A nanobody against a Bacteroidales GDSL-type esterase/lipase

The starting design is a nanobody that lays aromatic side chains from CDR2 and CDR3 against a largely helical patch of a GDSL-type esterase/lipase family protein from Bacteroidales. All structures and binding outcomes here are computed, not measured.

Target (possibly one domain of the protein): MTIRWYDSSELWNSKRYTPDVVCVNLGTNDLSTPNYDIKLFKSHYMAFMKHLRSIYPKAKIVMLTGSMLNGKPLMDQKKVLDEIKTELNDTGFYRFDFTPMNGSLGYGADYHPSMLQARKMADELVPFINRIK

Starting nanobody: QVQLQESGGGLVQAGGSLRLSCAASGSTSSIFSMGWYRQAPGKEREFVATITFYGFTKYADSVKGRFTISRDNAKNTVYLQMNSLKPEDTAVYYCAVSLKFSFSPSGSMDYWGQGTQVTVSS

The two are predicted to dock like this:
């Protein structure tokens, strides 16, 4: 089983393979800014999901919440990702919500998870990935 | 370290069409968006159109319905199909790219081409 991971750093590593599962962990930076535009976020995210389906016609695509988001931005993200899943009308799209972090494990560079946070996120996600296979 | 080369400019009569191309080379795997800007003599450079690697497009109001931006990710090339050209479209057209992966408005471009002249005669 191969997994393709997308976050704010993925464009620097253009891997060329056909994954079984694609994980998308985007939106933490976008929704952390004051007065973020949730409608614009949804429009871009939807276009990106359609793009991923076009290049990975058989992959399972998992839309993840930002583990470092909390409060209203997290609620907005969850609501928008649910709307996107419904509107795509494609049974190969999934939602998975990380347990929100309180910063106790620290933050990585450019608001990415620390190594400890990355391990915790993997521990939460792997059982879910195994269930949807 | 992205290099951009525009082509396809030229002289065309009003009502005509042109297709601009911009090929990117170098560290192209990190290109998030590609776009077109233009600058007429004595004016500031203005936004024309952008497209993200996943196909989200944005256009200046003055060109909506007449210009179409498209992108070939395999060739790292962006195109601008310009239809129903008007004398006010006369400008040097610049290709530009952004490496910033964000769904929020950005506004800034990281690398710029040399420009290609488009002249629309009445």
């Amino acid at each position: 089983m191969t997994i393709r991971w997308y976050d704010s750093s993925e464009l620097w590593n253009s891997k060329r393979y056909t994954p079984d599962v694609v994980c998308v962990n985007l939106g933490t930076n976008d929704l952390s800014t004051p007065n973020y535009d949730i409608k614009l976020f949804k429009s871009h995210y939807m276009a990106f999901m359609k793009h991923l389906r076009s290049i990975y016609p058989k992959a399972k695509i998992v839309m993840l919440t930002g583990s470092m988001l909390n409060g209203k931005p997290l609620m907005d993200q969850k609501k928008v990702l649910d709307e996107i899943k419904t509107e795509l009308n494609d049974t190969g799209f999934y939602r998975f919500d990380f347990t929100p972090m309180n910063g106790s494990l620290g933050y990585g560079a450019d608001y990415h998870p620390s190594m400890l946070q990355a391990r915790k996120m993997a521990d939460e996600l792997v059982p879910f990935i195994n269930r949807i296979k | 370290q992205v290099q951009l080369q525009e082509s396809g400019g030229g002289l065309v009569q009003a009502g005509g069409s042109l297709r601009l191309s911009c090929a990117a080379s170098g560290s192209t795997s990190s290109i998030f968006s590609m776009g077109w800007y233009r600058q007429a003599p004595g004016k500031e450079r203005e936004f024309v159109a952008t497209i993200t690697f996943y196909g989200f497009t944005k256009y200046a109001d003055s060109v909506k319905g007449r210009f179409t931006i498209s992108r070939d990710n395999a060739k790292n090339t962006v195109y601008l199909q310009m239809n129903s050209l008007k004398p006010e479209d006369t400008a040097v057209y610049y290709c530009a790219v952004s490496l910033k992966f964000s769904f929020s408005p950005s506004g800034s471009m990281d690398y710029w081409g040399q420009g290609t002249q488009v002249t629309v005669s009445s």

Numbering is sequential along each chain, not by an antibody scheme. The binder's Phe53, Tyr54 and Phe56 cover the target's helical stretch from Ser43 to His51. Its Phe101 and Phe103 meet target Leu26 and Phe48, while its Ser102 and Ser104 hydrogen-bond to target Asp30. Each mutant is compared with the working design, the best so far.

1. Q: What do S30D in CDR1 and F53H in CDR2 do? A: Predicted binding is far weaker. Ser30 lay against target Leu11, and Phe53 against target Phe48 and His51; the mutant has no reliable placement. Added charge and polarity may suit these largely nonpolar neighbours poorly.

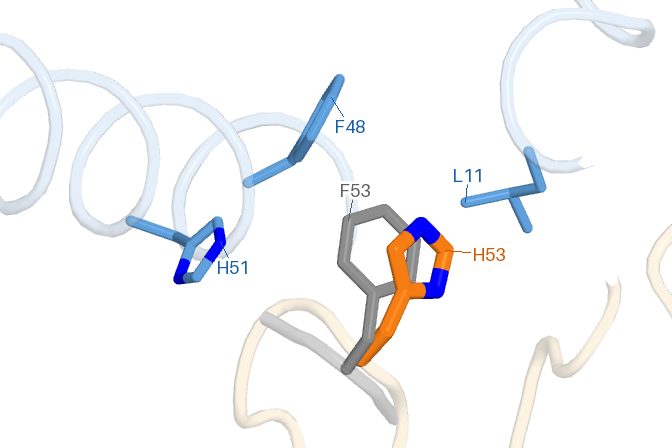
F53H laid onto the earlier pose near target Leu11, Phe48 and His51, with the old side chain gray, the new one orange and target residues blue. Each close-up shows one of several predicted models, with close polar atoms joined by dashes; the description keeps to bonds found in a majority of the models.

2. Q: How does Y54F in CDR2 fare with F103L in CDR3? A: Predicted affinity falls sharply. Tyr54 hydrogen-bonded to target His44, and Phe103 nestled among target Leu26, Phe41, His44, Tyr45 and Phe48. Losing the hydroxyl, the ring or both could explain why no convincing complex emerges.

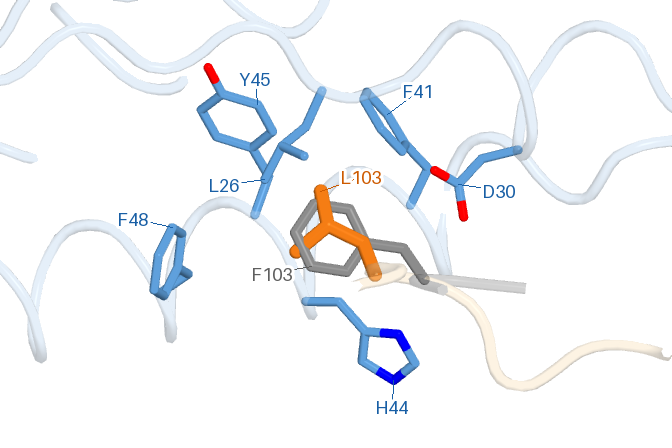
F103L among target Leu26, Phe41, His44, Tyr45 and Phe48.

3. Q: What follows from T52V in CDR2 and L99Y in CDR3? A: Predicted binding is stronger. Val52 only grazes target His44, as threonine did. Leu99 had no lasting contact, whereas Tyr99 forms a backbone-to-backbone hydrogen bond with target Trp12. Binder Phe32, Lys58 and Phe103 gain packing on target Trp12, Leu40 and Gly27, respectively. Binder Phe53 leaves Phe48, Pro105 leaves Leu40, and Ser104 keeps only its backbone bond to Asp30. Engaging the Trp12 loop plausibly helps, though neither substitution is isolated. This becomes the working design.

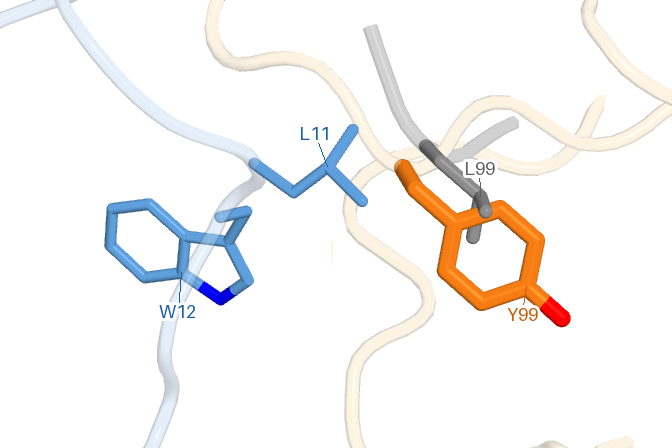
L99Y beside target Leu11 and Trp12.

4. Q: And S30Q in CDR1 with F103Y in CDR3? A: The predicted effect is strongly negative. Ser30 only brushed target Trp12, while Phe103 was enclosed by residues including target Leu26, Phe41 and Tyr45. The mutant's position is uncertain; a hydroxyl may be hard to accommodate in that pocket.

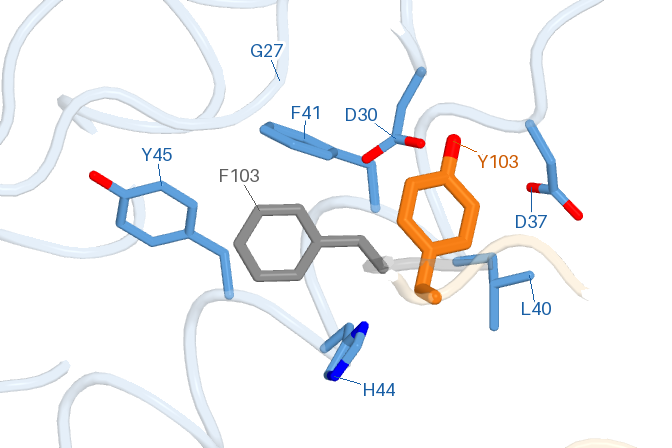
F103Y with target Asp30, Phe41, His44 and Tyr45.

5. Q: What happens with Y54V in CDR2 and F101I in CDR3? A: Predicted affinity drops steeply. Tyr54 covered target His44, Ala47, Phe48 and His51, and Phe101 bridged target Trp12, Leu26 and Phe48. No dependable pose remains, perhaps because short, branched side chains cannot span those surfaces.

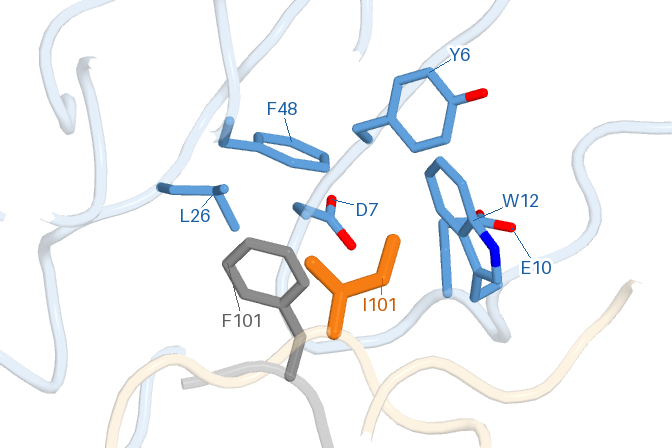
F101I near target Trp12, Leu26 and Phe48.

6. Q: What comes of F32I in CDR1 and K100Q in CDR3? A: The mutant is predicted to bind much more weakly. Phe32 rested on target Trp12, and Lys100 had no consistent partner. Lost ring-to-ring packing could explain the unresolved docking, although an indirect role for the lysine is possible.

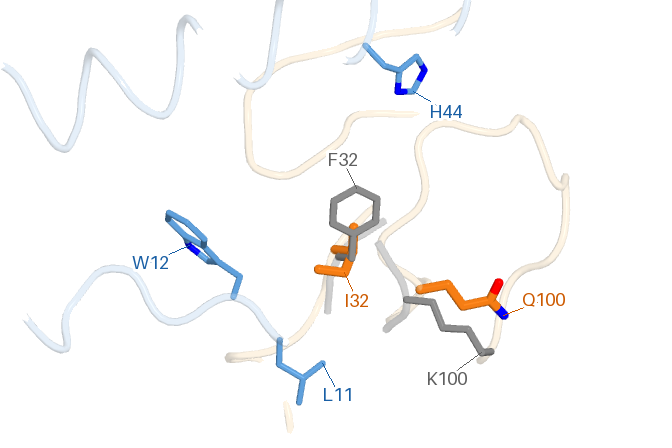
F32I and K100Q with target Leu11, Trp12 and His44.

7. Q: How do F56E in CDR2 and S104L in CDR3 fare? A: Predicted binding weakens greatly. Phe56 lay across target Leu40, Ser43, His44 and Ala47, and the Ser104 backbone bonded to target Asp30. The mutant cannot be placed with confidence. Glutamate seems ill suited to that mostly nonpolar patch, and leucine's share is unknown.

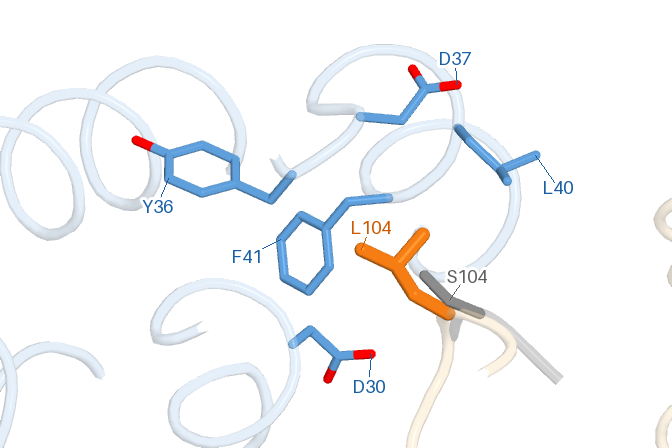
S104L near target Asp30, Leu40 and Phe41.

8. Q: What about Y99W and S102I, both in CDR3? A: The predicted effect is large and negative. Tyr99 bonded to target Trp12 through its backbone, which tryptophan could also do. Ser102 bonded to target Asp30, and isoleucine lacks its hydroxyl, making S102I the likelier reason that no clear binding mode appears.

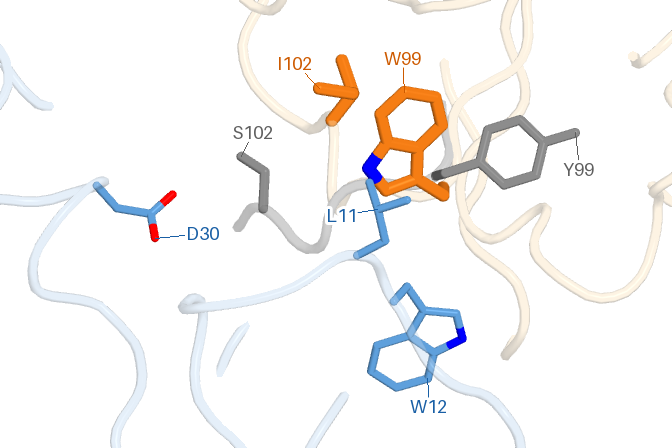
Y99W and S102I laid onto the earlier pose, with target Leu11, Trp12 and Asp30.

9. Q: What do F101Y and S102Y do to CDR3? A: Predicted affinity is far lower. Phe101 sat among hydrophobic target residues, and Ser102 bonded to target Asp30; the new arrangement is uncertain. Tyrosine adds polarity at 101 and holds its hydroxyl much farther out at 102, either of which could spoil the fit.

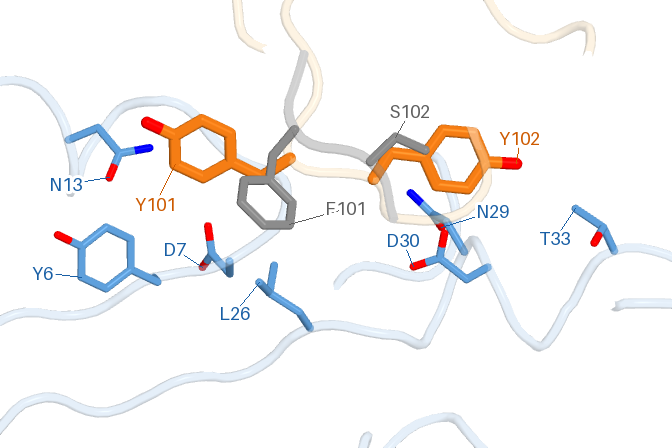
F101Y and S102Y near target Leu26, Asn29 and Asp30.

10. Q: What results from Y99W and S104D in CDR3? A: Predicted affinity rises. Trp99 keeps the backbone bond to target Trp12. Asp104 keeps its own to target Asp30 and adds packing on target Leu40. Binder Ser30 and Val52 now press against Trp12 and His44, respectively. The fit appears snugger, though the contacts do not explain why a negative charge is accepted near Asp30. The shared Y99W points to S102I as the problem in mutant 8. Both substitutions enter the working design.

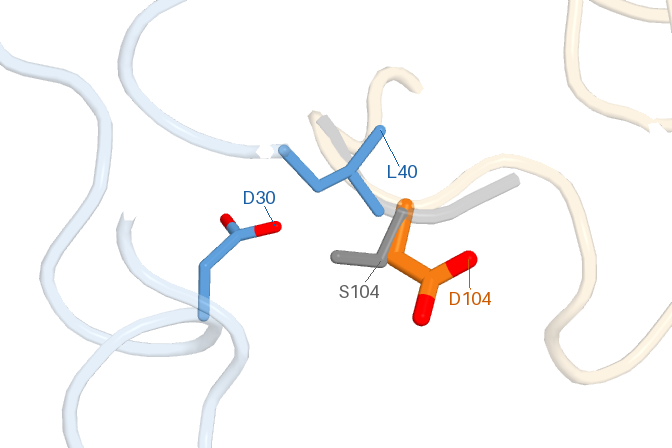
S104D beside target Asp30 and Leu40.

11. Q: How does F53G in CDR2 combine with F103I in CDR3? A: Predicted binding is much weaker. Phe53 touched target Trp12 and His51, but glycine holds neither. Ile103 keeps packing on target Asp30 and Phe41 while losing Leu26, Gly27, His44 and Tyr45. The nanobody shifts, suggesting that these rings help seat it.

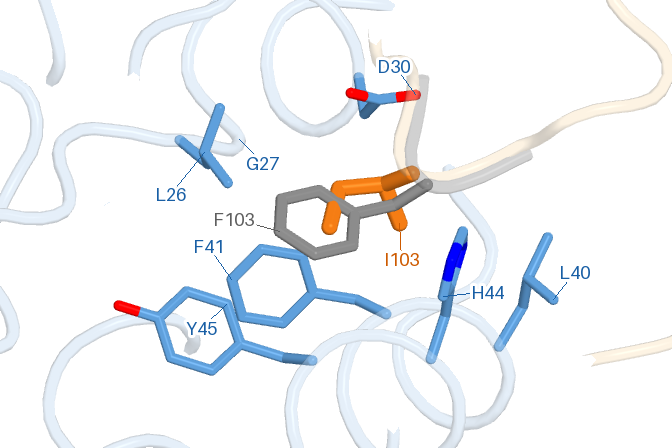
F103I among target Leu26, Asp30, Phe41, His44 and Tyr45.

12. Q: And F53M in CDR2 with F103Y in CDR3? A: Predicted affinity falls a long way. Met53 preserves the contacts with target Trp12 and His51. Tyr103 gives up target Leu26, Gly27 and Tyr45, meeting Leu40 and bonding to the Asp37 backbone instead. Binder residues 102 to 104 lose their hydrogen bonds to target Asp30. The hydroxyl probably draws the ring out of place.

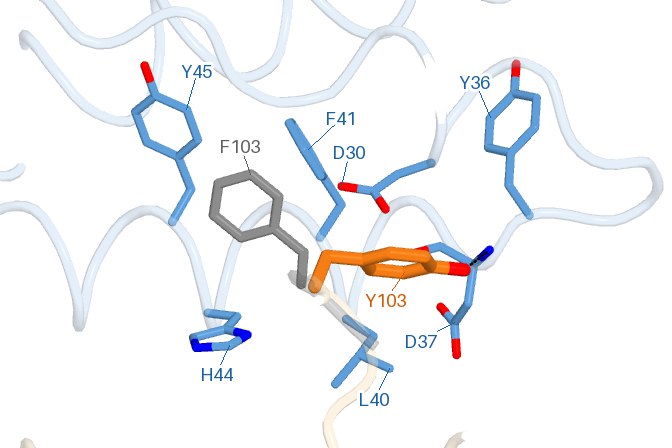
F103Y with target Asp30, Asp37, Leu40 and Phe41.

13. Q: What is the effect of I31N in CDR1 and F103L in CDR3? A: The predicted effect is negative. Asn31, like isoleucine, only skims target Trp12. Leu103 retains most of phenylalanine's packing but loses target Gly27 and the backbone bond to Asp30, and binder Ser30 slips from Trp12. Leucine seems to fill the pocket only partly.

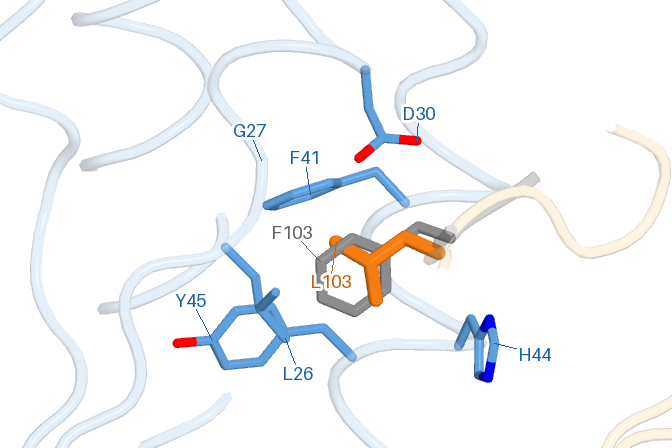
F103L among target Leu26, Gly27, Asp30, Phe41 and Tyr45.

14. Q: What happens when F32I in CDR1 joins F56Q in CDR2? A: Predicted binding is far weaker. Phe32 leaned on target Trp12 and Phe56 on the helix around target His44. No trustworthy complex forms, perhaps because neither replacement offers a broad, flat face.

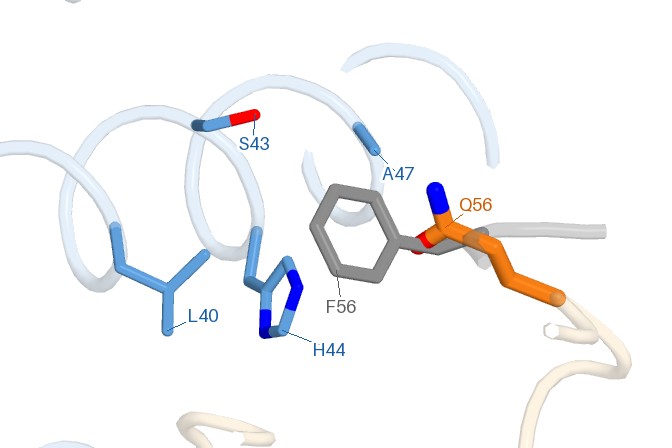
F56Q near target Leu40, Ser43, His44 and Ala47.

15. Q: How do I31V in CDR1 and F56G in CDR2 fare? A: Predicted affinity declines steeply. Ile31 had only glancing contact with target Trp12, and valine is a mild change. Glycine removes the whole side chain that covered target Leu40 and Ala47, the likelier cause of the ill-defined docking.

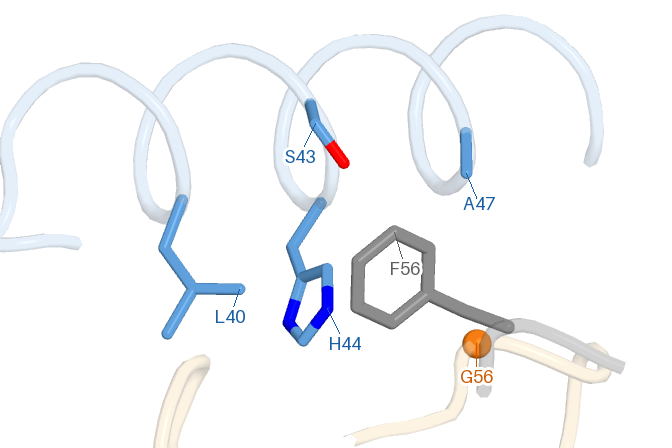
F56G beside target Leu40, Ser43, His44 and Ala47.

16. Q: What do F56L in CDR2 and F101I in CDR3 give? A: The predicted effect is heavily negative. The rings lay on the target's His44 helix and its Trp12, Leu26 and Phe48 cluster, respectively. Both replacements are hydrophobic, yet no settled pose results, suggesting that shape matters at one or both sites.

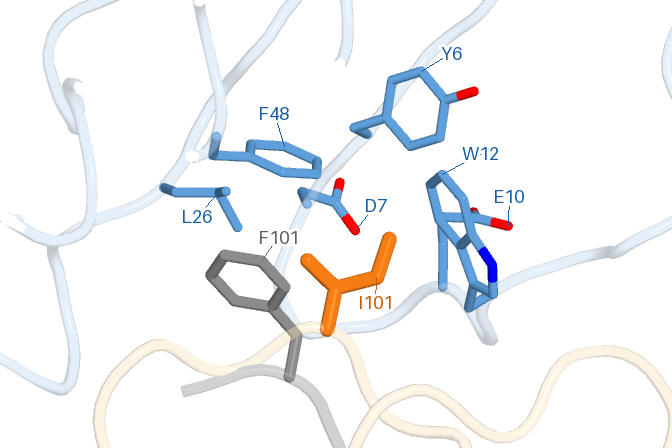
F101I with target Trp12, Leu26 and Phe48.

The best design is mutant 10, carrying T52V, L99W and S104D. Its predicted binding is far stronger than the starting design's, and its modelled interface is moderately confident.

Final nanobody: QVQLQESGGGLVQAGGSLRLSCAASGSTSSIFSMGWYRQAPGKEREFVATIVFYGFTKYADSVKGRFTISRDNAKNTVYLQMNSLKPEDTAVYYCAVSWKFSFDPSGSMDYWGQGTQVTVSS

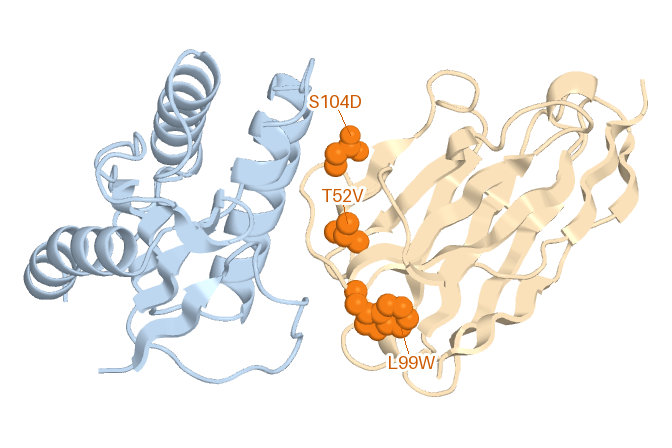
The final complex, with the target pale blue, the binder pale orange and side chains that differ from the start as orange spheres.

The predictions favor an aromatic binder surface: Phe103 in the pocket formed by target Leu26, Phe41 and Tyr45, Phe101 against target Trp12 and Phe48, and Phe53, Tyr54 and Phe56 along the target helix from Leu40 to His51. Target Asp30 is best served by a small hydrogen-bonding Ser102 and the backbone of binder residues 103 and 104. Target Trp12 takes packing from Phe32 and a backbone bond from an aromatic residue at 99. Val52 and Asp104 accompany the predicted gains. Since substitutions came in pairs, individual roles remain inferences, but the predictions argue against shrinking the interface rings, adding a hydroxyl at 103, making 56 polar or putting bulk at 102.